Fitting a nanobody to an XRE family regulator

A surface that mixes positive charges with aromatic rings and oily side chains poses an awkward chemical problem. A binder must cover the greasy parts while leaving each charge either a partner or access to water. The site considered here, on an XRE family transcriptional regulator from Eubacteriales, is such a surface. All structures and binding effects described below are inferred by computation, not observed in experiments.

The target sequence is: MDKSTTGKLSEILSTIDSAQEMEQYMDMPKVSDSFRTFSGYFRSLPAVYNMDSAEMIRKSGLERSYYYQVMKGKRNPGRDKVLRLCLAAGLGLKETTRALELSGNAMLYPRRRRDIILTVAINQKAGVDDTNLLLFKYGEEPLE

The starting nanobody is: EVQLVESGGGLVQAGGSLRLSCVASGINIENNLLAWYRQPPGNERDWVATIDFGDTDYADSVKGRFTVSRDNAKNTLYLQMNSLEPEDTATYYCWDFFRLIWGQGTLVTVSS

The predicted pose of the binder on its target:
Amino acid sequence: MDKSTTGKLSEILSTIDSAQEMEQYMDMPKVSDSFRTFSGYFRSLPAVYNMDSAEMIRKSGLERSYYYQVMKGKRNPGRDKVLRLCLAAGLGLKETTRALELSGNAMLYPRRRRDIILTVAINQKAGVDDTNLLLFKYGEEPLE
Amino acid sequence: EVQLVESGGGLVQAGGSLRLSCVASGINIENNLLAWYRQPPGNERDWVATIDFGDTDYADSVKGRFTVSRDNAKNTLYLQMNSLEPEDTATYYCWDFFRLIWGQGTLVTVSS
Repeated sequence: MDKSTTGKLSEILSTIDSAQEMEQYMDMPKVSDSFRTFSGYFRSLPAVYNMDSAEMIRKSGLERSYYYQVMKGKRNPGRDKVLRLCLAAGLGLKETTRALELSGNAMLYPRRRRDIILTVAINQKAGVDDTNLLLFKYGEEPLE
Repeated sequence: EVQLVESGGGLVQAGGSLRLSCVASGINIENNLLAWYRQPPGNERDWVATIDFGDTDYADSVKGRFTVSRDNAKNTLYLQMNSLEPEDTATYYCWDFFRLIWGQGTLVTVSS
């Protein structure tokens, strides 16, 4: 039995306290596979699944076709694309760090100038455009 | 609160057609991986069809007879069932893979 899959399922199971929820858990095909990918994790977040695709595309600045390829798991996004998506969704540092990990991208490092600025922008719930203005103001490359 | 509510089930003669609806609230169905499952009397739930944005997929037993679709403006998932057979008799459920929730189900009975 895959211990990492069991650990993830155990975490979900720990929140279940009704027969209806238990039945839903027992009937979940491939749930663990969904939560091990960037697209599965990202789309499972309330801030993401409650936002219209058009709004997410607009706020992230991603090209429409590319956005859907990423959401379907057909393309793995690069670091700055992940950051654009996380900022557009208003995700916090914990969710953003997990998204970077699942997409195989470098995590935000607190001793790197650009990453310090990005972390502050995340904590401020700044959008992509405001984050790019902040990066430019301090002489760093914009997201992309 | 997130809910999925199925409707449109009923009694239909073999060879007939029926359209099931699954109205979602508290989620935007456009961004979700949604499916139809069915549970024949006394059996386990079987996968029927999946929709992910514009991509659809079907169990072999229903290919060519069933069509899954959605109306994003109404936040509603549909299952169009044509050429119904008695073995299609089941309670039909919609499912959201990311929220891990089922609807309450709607019963379809196909008589010979």

Residues are numbered sequentially along each chain, not by an antibody scheme. At the start, the binder's D52 forms a salt bridge with target R43, its D55 pairs with target K72 and K74, and its F53 rests against target R43, Y68, M71 and K72. All three are in CDR2. Each mutant is compared with the template, meaning the best design so far.

What happens when D55V puts a small hydrophobic side chain in CDR2? The mutant is predicted to bind worse, and no reliable pose emerges. Valine cannot form the salt bridges that aspartate makes with target K72 and K74, which probably accounts for the loss.

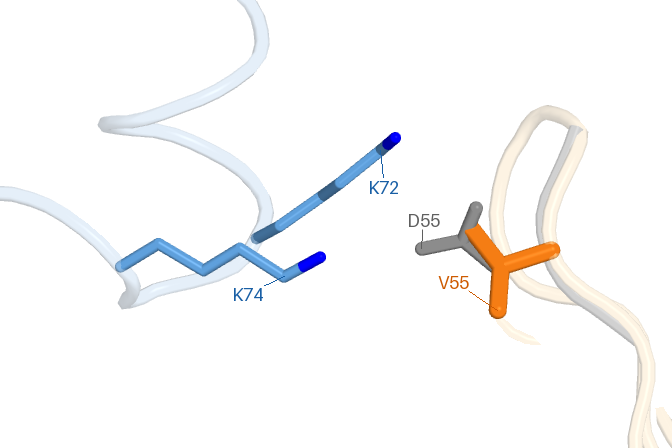
D55V overlaid on the template pose near target K72 and K74, with the old side chain gray, the new one orange and target residues blue. In every panel, a dashed line is a polar contact in that particular model; only those that persist from model to model count as bonds in the text.

How does N31D/F53H fare? It too is predicted to bind worse, with no dependable placement. In CDR1, the binder's N31 hydrogen-bonds to target R43, M51 and S53. Aspartate lacks its side-chain donor, and histidine offers less greasy surface than F53, so either substitution could be responsible.

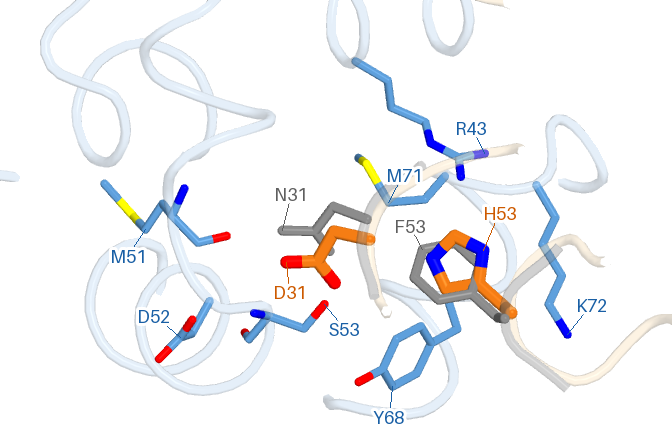
N31D/F53H overlaid on the template pose, with target R43, M51, S53, Y68, M71 and K72.

What does L33D, in CDR1, do? Predicted binding is worse, and the pose becomes uncertain. The original leucine only grazes target R43. An acid near an arginine sounds attractive, but proximity alone does not make a salt bridge, and the contacts leave this result unexplained.

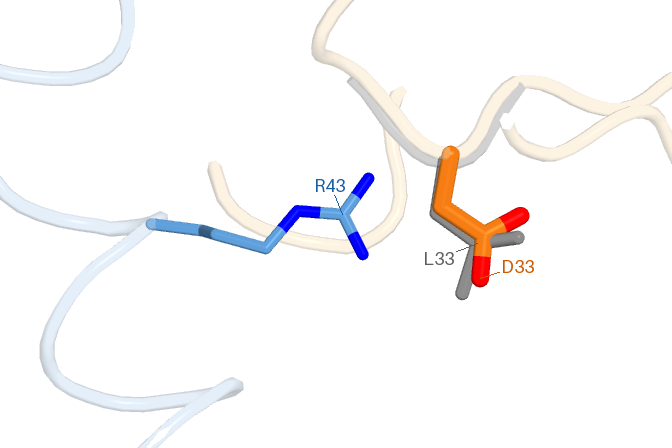
L33D overlaid on the template pose beside target R43.

What about two arginines, D52R/L100R? This mutant is predicted to bind worse and cannot be placed with confidence. Binder position 52 now brings a positive charge toward its former partner, target R43. In CDR3, L100R puts a charge where leucine lies against the hydrophobic target I12 and M28. Both look unfavorable, though their effects cannot be separated.

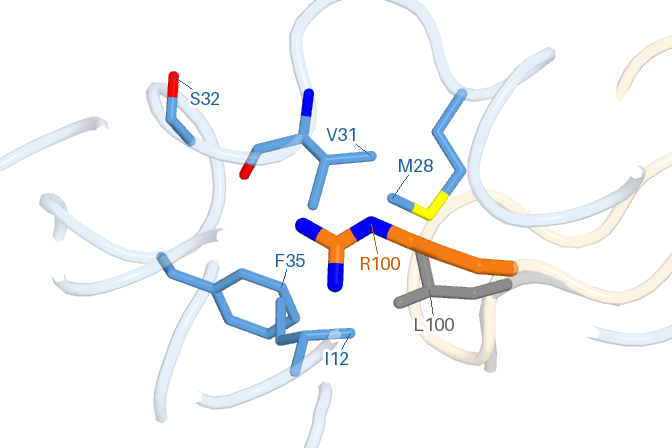
L100R overlaid on the template pose among target I12, M28, V31 and F35.

How does lysine do at position 33, as L33K? The mutant is predicted to bind far better and becomes the template. Like the leucine before it, K33 only brushes target R43, and the hydrogen bond from binder E30 to target S53 disappears. Nothing in these contacts accounts for so large a gain.

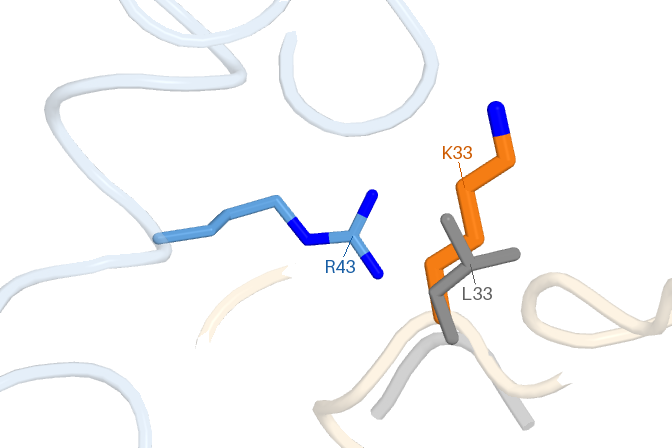
L33K beside target R43.

What follows from N28D in CDR1? The prediction is for worse binding. In the new template, the binder's N28 hydrogen-bonds to the target's D52. Aspartate sets a negative charge beside that acid, so repulsion is a likely cause. Binder F98 also loses contact with target S44.

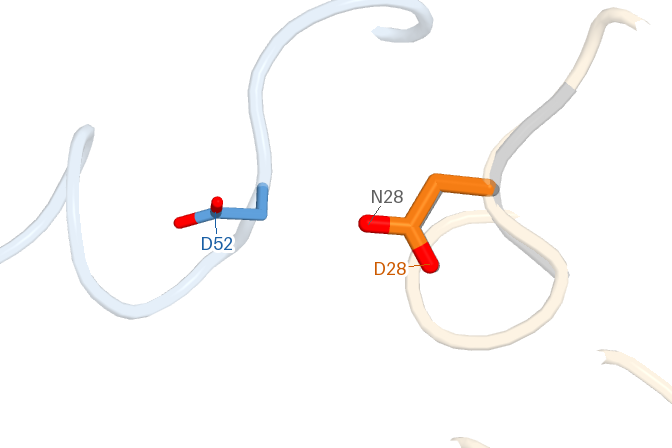
N28D near target D52, with the old binder overlaid on the new pose.

How does E30D/F53H compare? It is predicted to bind worse. Binder E30 makes only glancing contact with target S53 and Y68, whereas D30 hydrogen-bonds to S53 and lies against target D52. H53 hydrogen-bonds to target R43 and S53 and still meets Y68 and K72, but gives up phenylalanine's packing on R43 and M71. The added hydrogen bonds may fail to repay the lost packing, or the neighboring acids may repel.

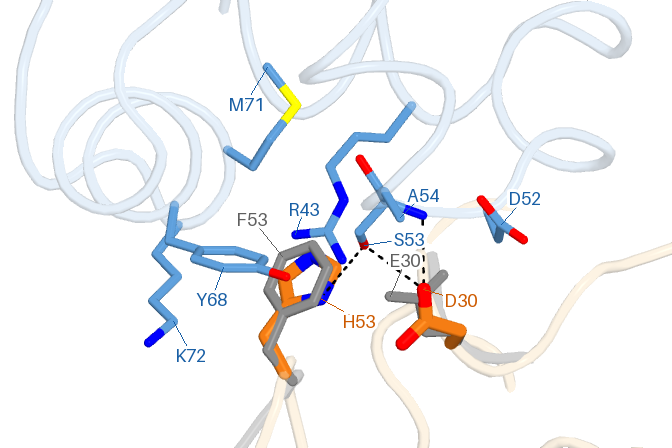
E30D/F53H near target R43, D52, S53, Y68, M71 and K72, with the old binder overlaid on the new pose.

What do the larger side chains of N28R/F97Y bring? Predicted binding is about the same, so the template stays. R28 trades the hydrogen bond to target D52 for packing along target N50, M51 and D52. In CDR3, F97 skims target F35, while Y97 skims V31 instead. Binder R99 gains a hydrogen bond to the backbone of target R43, yet the changes bring no net benefit.

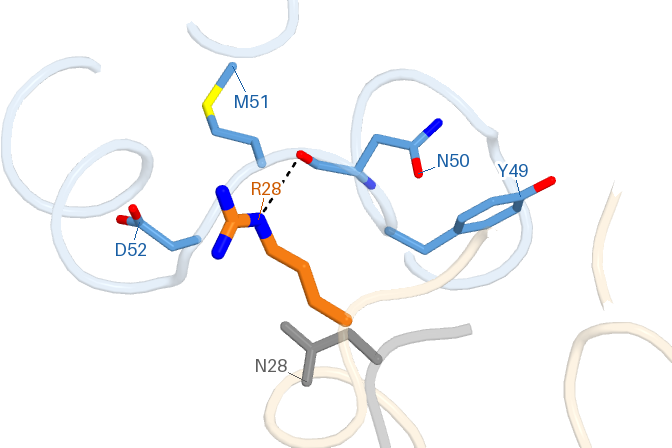
N28R beside target Y49, N50, M51 and D52.

What happens to CDR2 with D52L/F53T? The mutant is predicted to bind far worse, and no trustworthy pose is found. Leucine cannot pair with the charge of target R43, and threonine is much smaller than the ring that spans R43, Y68, M71 and K72. The pair of positions seems important, though neither is tested alone here.

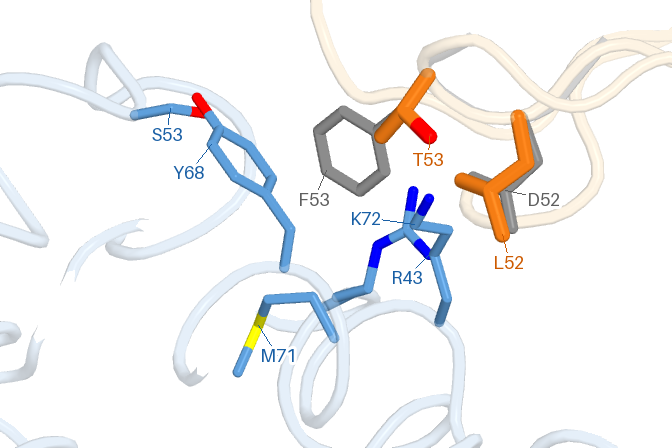
D52L/F53T overlaid on the template pose, with target R43, Y68, M71 and K72.

What is the effect of N32K in CDR1? This mutant is predicted to bind better and takes over as the template. N32 makes only faint contact with target R43 and Y49, whereas K32 lies against Y49 and hydrogen-bonds to its backbone. Lysine's long carbon chain and terminal donor plausibly suit both jobs. Binder D96 and F98 also engage Y49, although F98 leaves target G40.

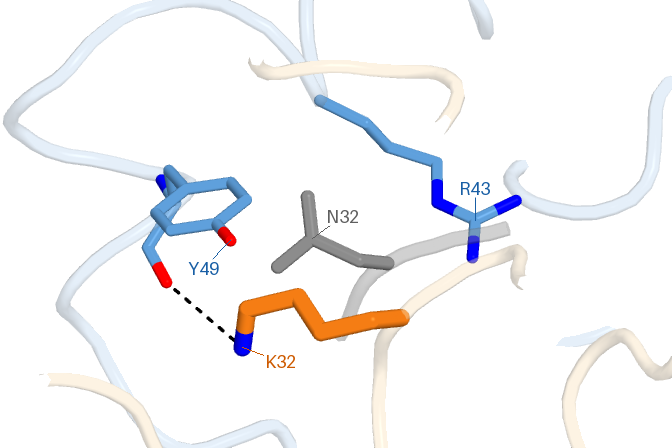
N32K beside target R43 and Y49.

How does position 55 respond to isoleucine, D55I? Worse binding is predicted. Aspartate lies against target K72 and pairs with both K72 and K74, while isoleucine keeps no consistent contact with the target. Together with D55V, this suggests that these lysines favor an opposite charge over a hydrophobic neighbor.

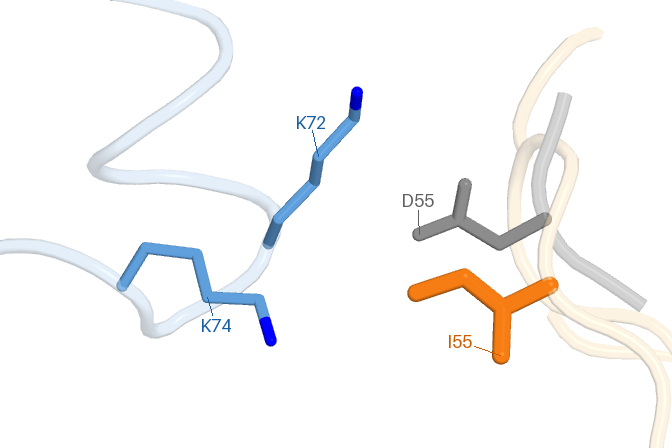
D55I near target K72 and K74.

What does the charge reversal R99E do in CDR3? The mutant is predicted to bind far worse. R99 rests on target Y49; glutamate hydrogen-bonds to it instead, and the pose shifts. Binder K32 loses its bond to the Y49 backbone, and framework R45 loses a salt bridge with target D27. New contacts from binder N28 and E30 apparently cannot make up for this.

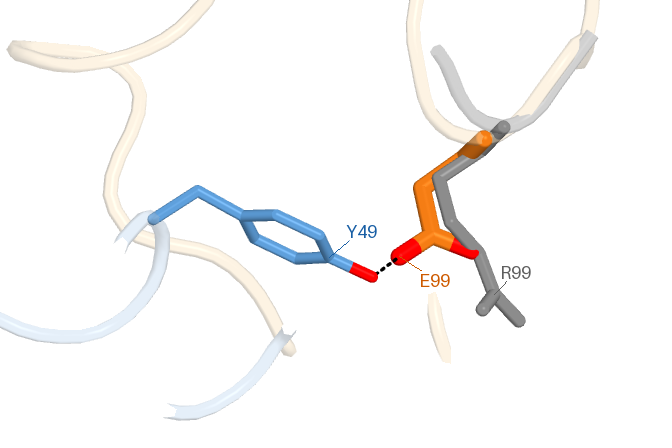
R99E beside target Y49, with the old binder overlaid on the new pose.

Where does K33Q/D52E lead? Binding is predicted to be far worse, with no convincing pose. Glutamine removes the charge of binder K33, which lightly touches target R43. Glutamate keeps the charge at binder position 52 but is longer, which could upset the salt bridge with R43. Either may be to blame.

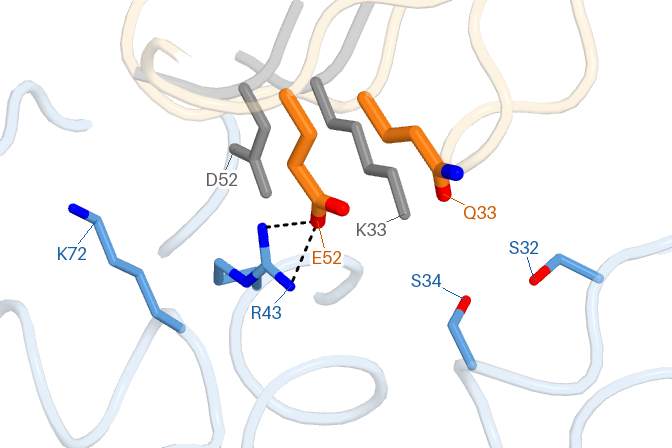
K33Q/D52E near target S34, R43 and K72.

What comes of T50I/F97L? The mutant is predicted to bind better, and both substitutions enter the template. In CDR2, T50 has no lasting target contact, but I50 packs against target K30, whose carbon chain can suit a hydrophobic partner. F97 grazes target F35, and L97 grazes K30, V31, S34 and F35. The pose shifts: framework Y37 and R45 settle on target M28, and Y37 hydrogen-bonds to the P29 backbone. Binder R45 leaves target D27, and binder L100 leaves I12. The gain belongs to the pair.

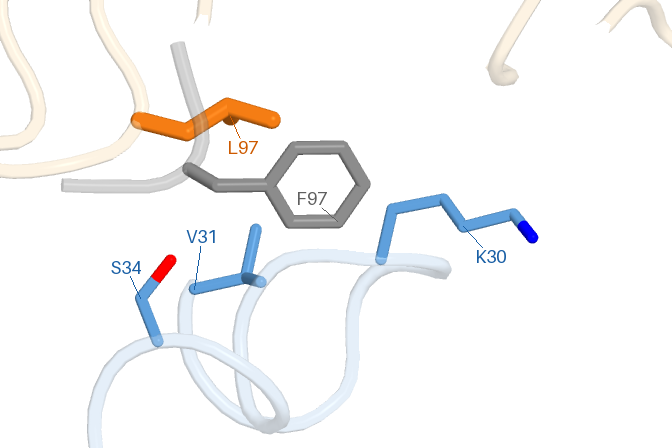
F97L near target K30, V31 and S34.

How much does the conservative substitution D52N matter? Enough that the mutant is predicted to bind worse. Asparagine keeps nearly the same shape, but the salt bridge with target R43 becomes a neutral hydrogen bond. This single substitution is the clearest sign that the charge itself contributes.

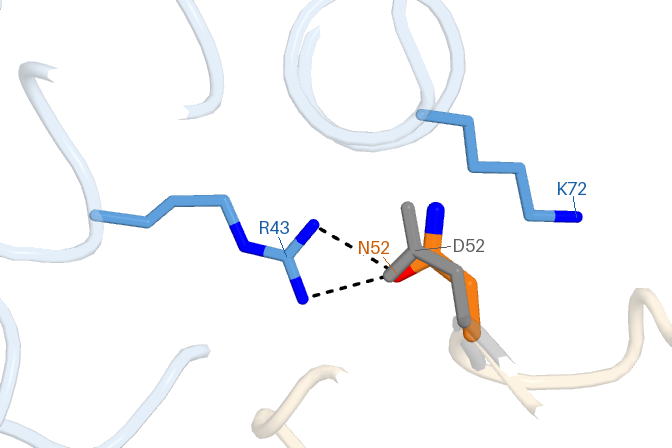
D52N near target R43 and K72.

How does the bulkier pair K33R/L97Y perform? It is predicted to bind far worse. K33 only skirts target D33, S34 and R43, whereas R33 brings its positive charge close to R43. Y97 turns leucine's light contacts into packing on target V31. The pose shifts, and binder Y37 and R45 lose M28, while R45 returns to target D27. Repulsion, bulk or both could be responsible.

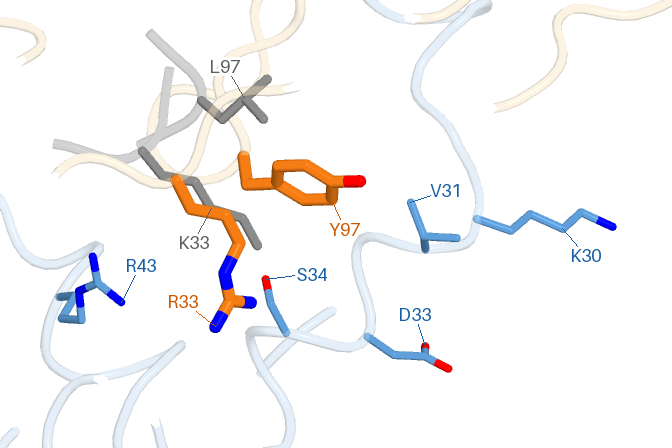
K33R/L97Y among target K30, V31, D33, S34 and R43.

What is the result of K33Y/F53Q? Far worse binding is predicted, and the pose cannot be settled. Tyrosine replaces the flexible lysine near target R43 with a rigid ring, and polar glutamine replaces the ring that covers target R43, Y68, M71 and K72. Their separate costs are unknown.

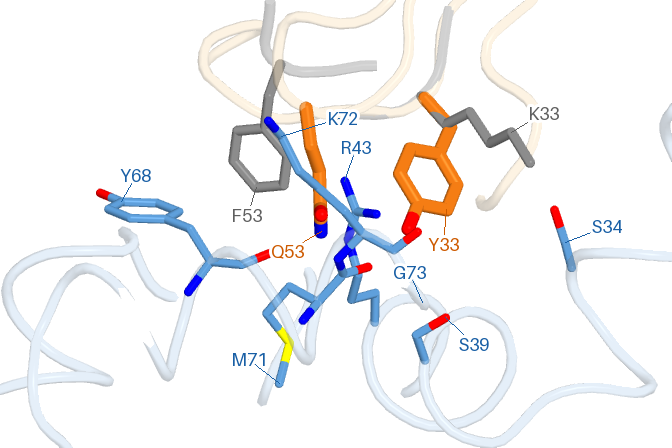
K33Y/F53Q overlaid on the template pose, with target S34, R43, Y68, M71 and K72.

The best design therefore carries N32K/L33K/T50I/F97L. It is predicted to bind far better than the starting nanobody, with moderate confidence in the modelled interface.

Its sequence is: EVQLVESGGGLVQAGGSLRLSCVASGINIENKKLAWYRQPPGNERDWVAIIDFGDTDYADSVKGRFTVSRDNAKNTLYLQMNSLEPEDTATYYCWDLFRLIWGQGTLVTVSS

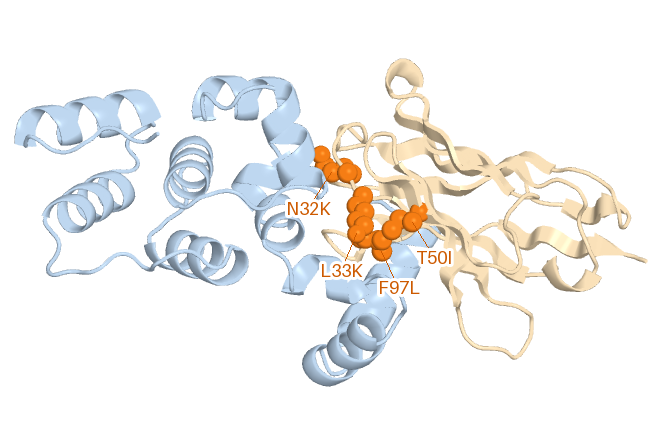
The final complex, with the target pale blue, the binder pale orange and side chains that differ from the start as orange spheres.

What, then, does this target want? The predictions favor aspartate at binder position 52, facing target R43, and at 55, facing K72 and K74. They support keeping the phenylalanine at 53, although it is only ever replaced alongside another substitution. Around target Y49 they favor long, basic side chains, binder K32 and R99, joined there by D96 and F98. Lysine is the favored residue at binder position 33, for reasons the contacts do not reveal. The hydrophobic pair I50 and L97 is favored near target K30, in a pose where framework Y37, R45 and W47 meet the target's M28 to K30 loop.

The predictions argue against removing the charge from binder D52 or D55, and against acids at binder positions 28, 33 and 99. They also caution against judging a substitution by its new hydrogen bonds, which here can accompany worse predicted binding when packing is lost or the pose moves.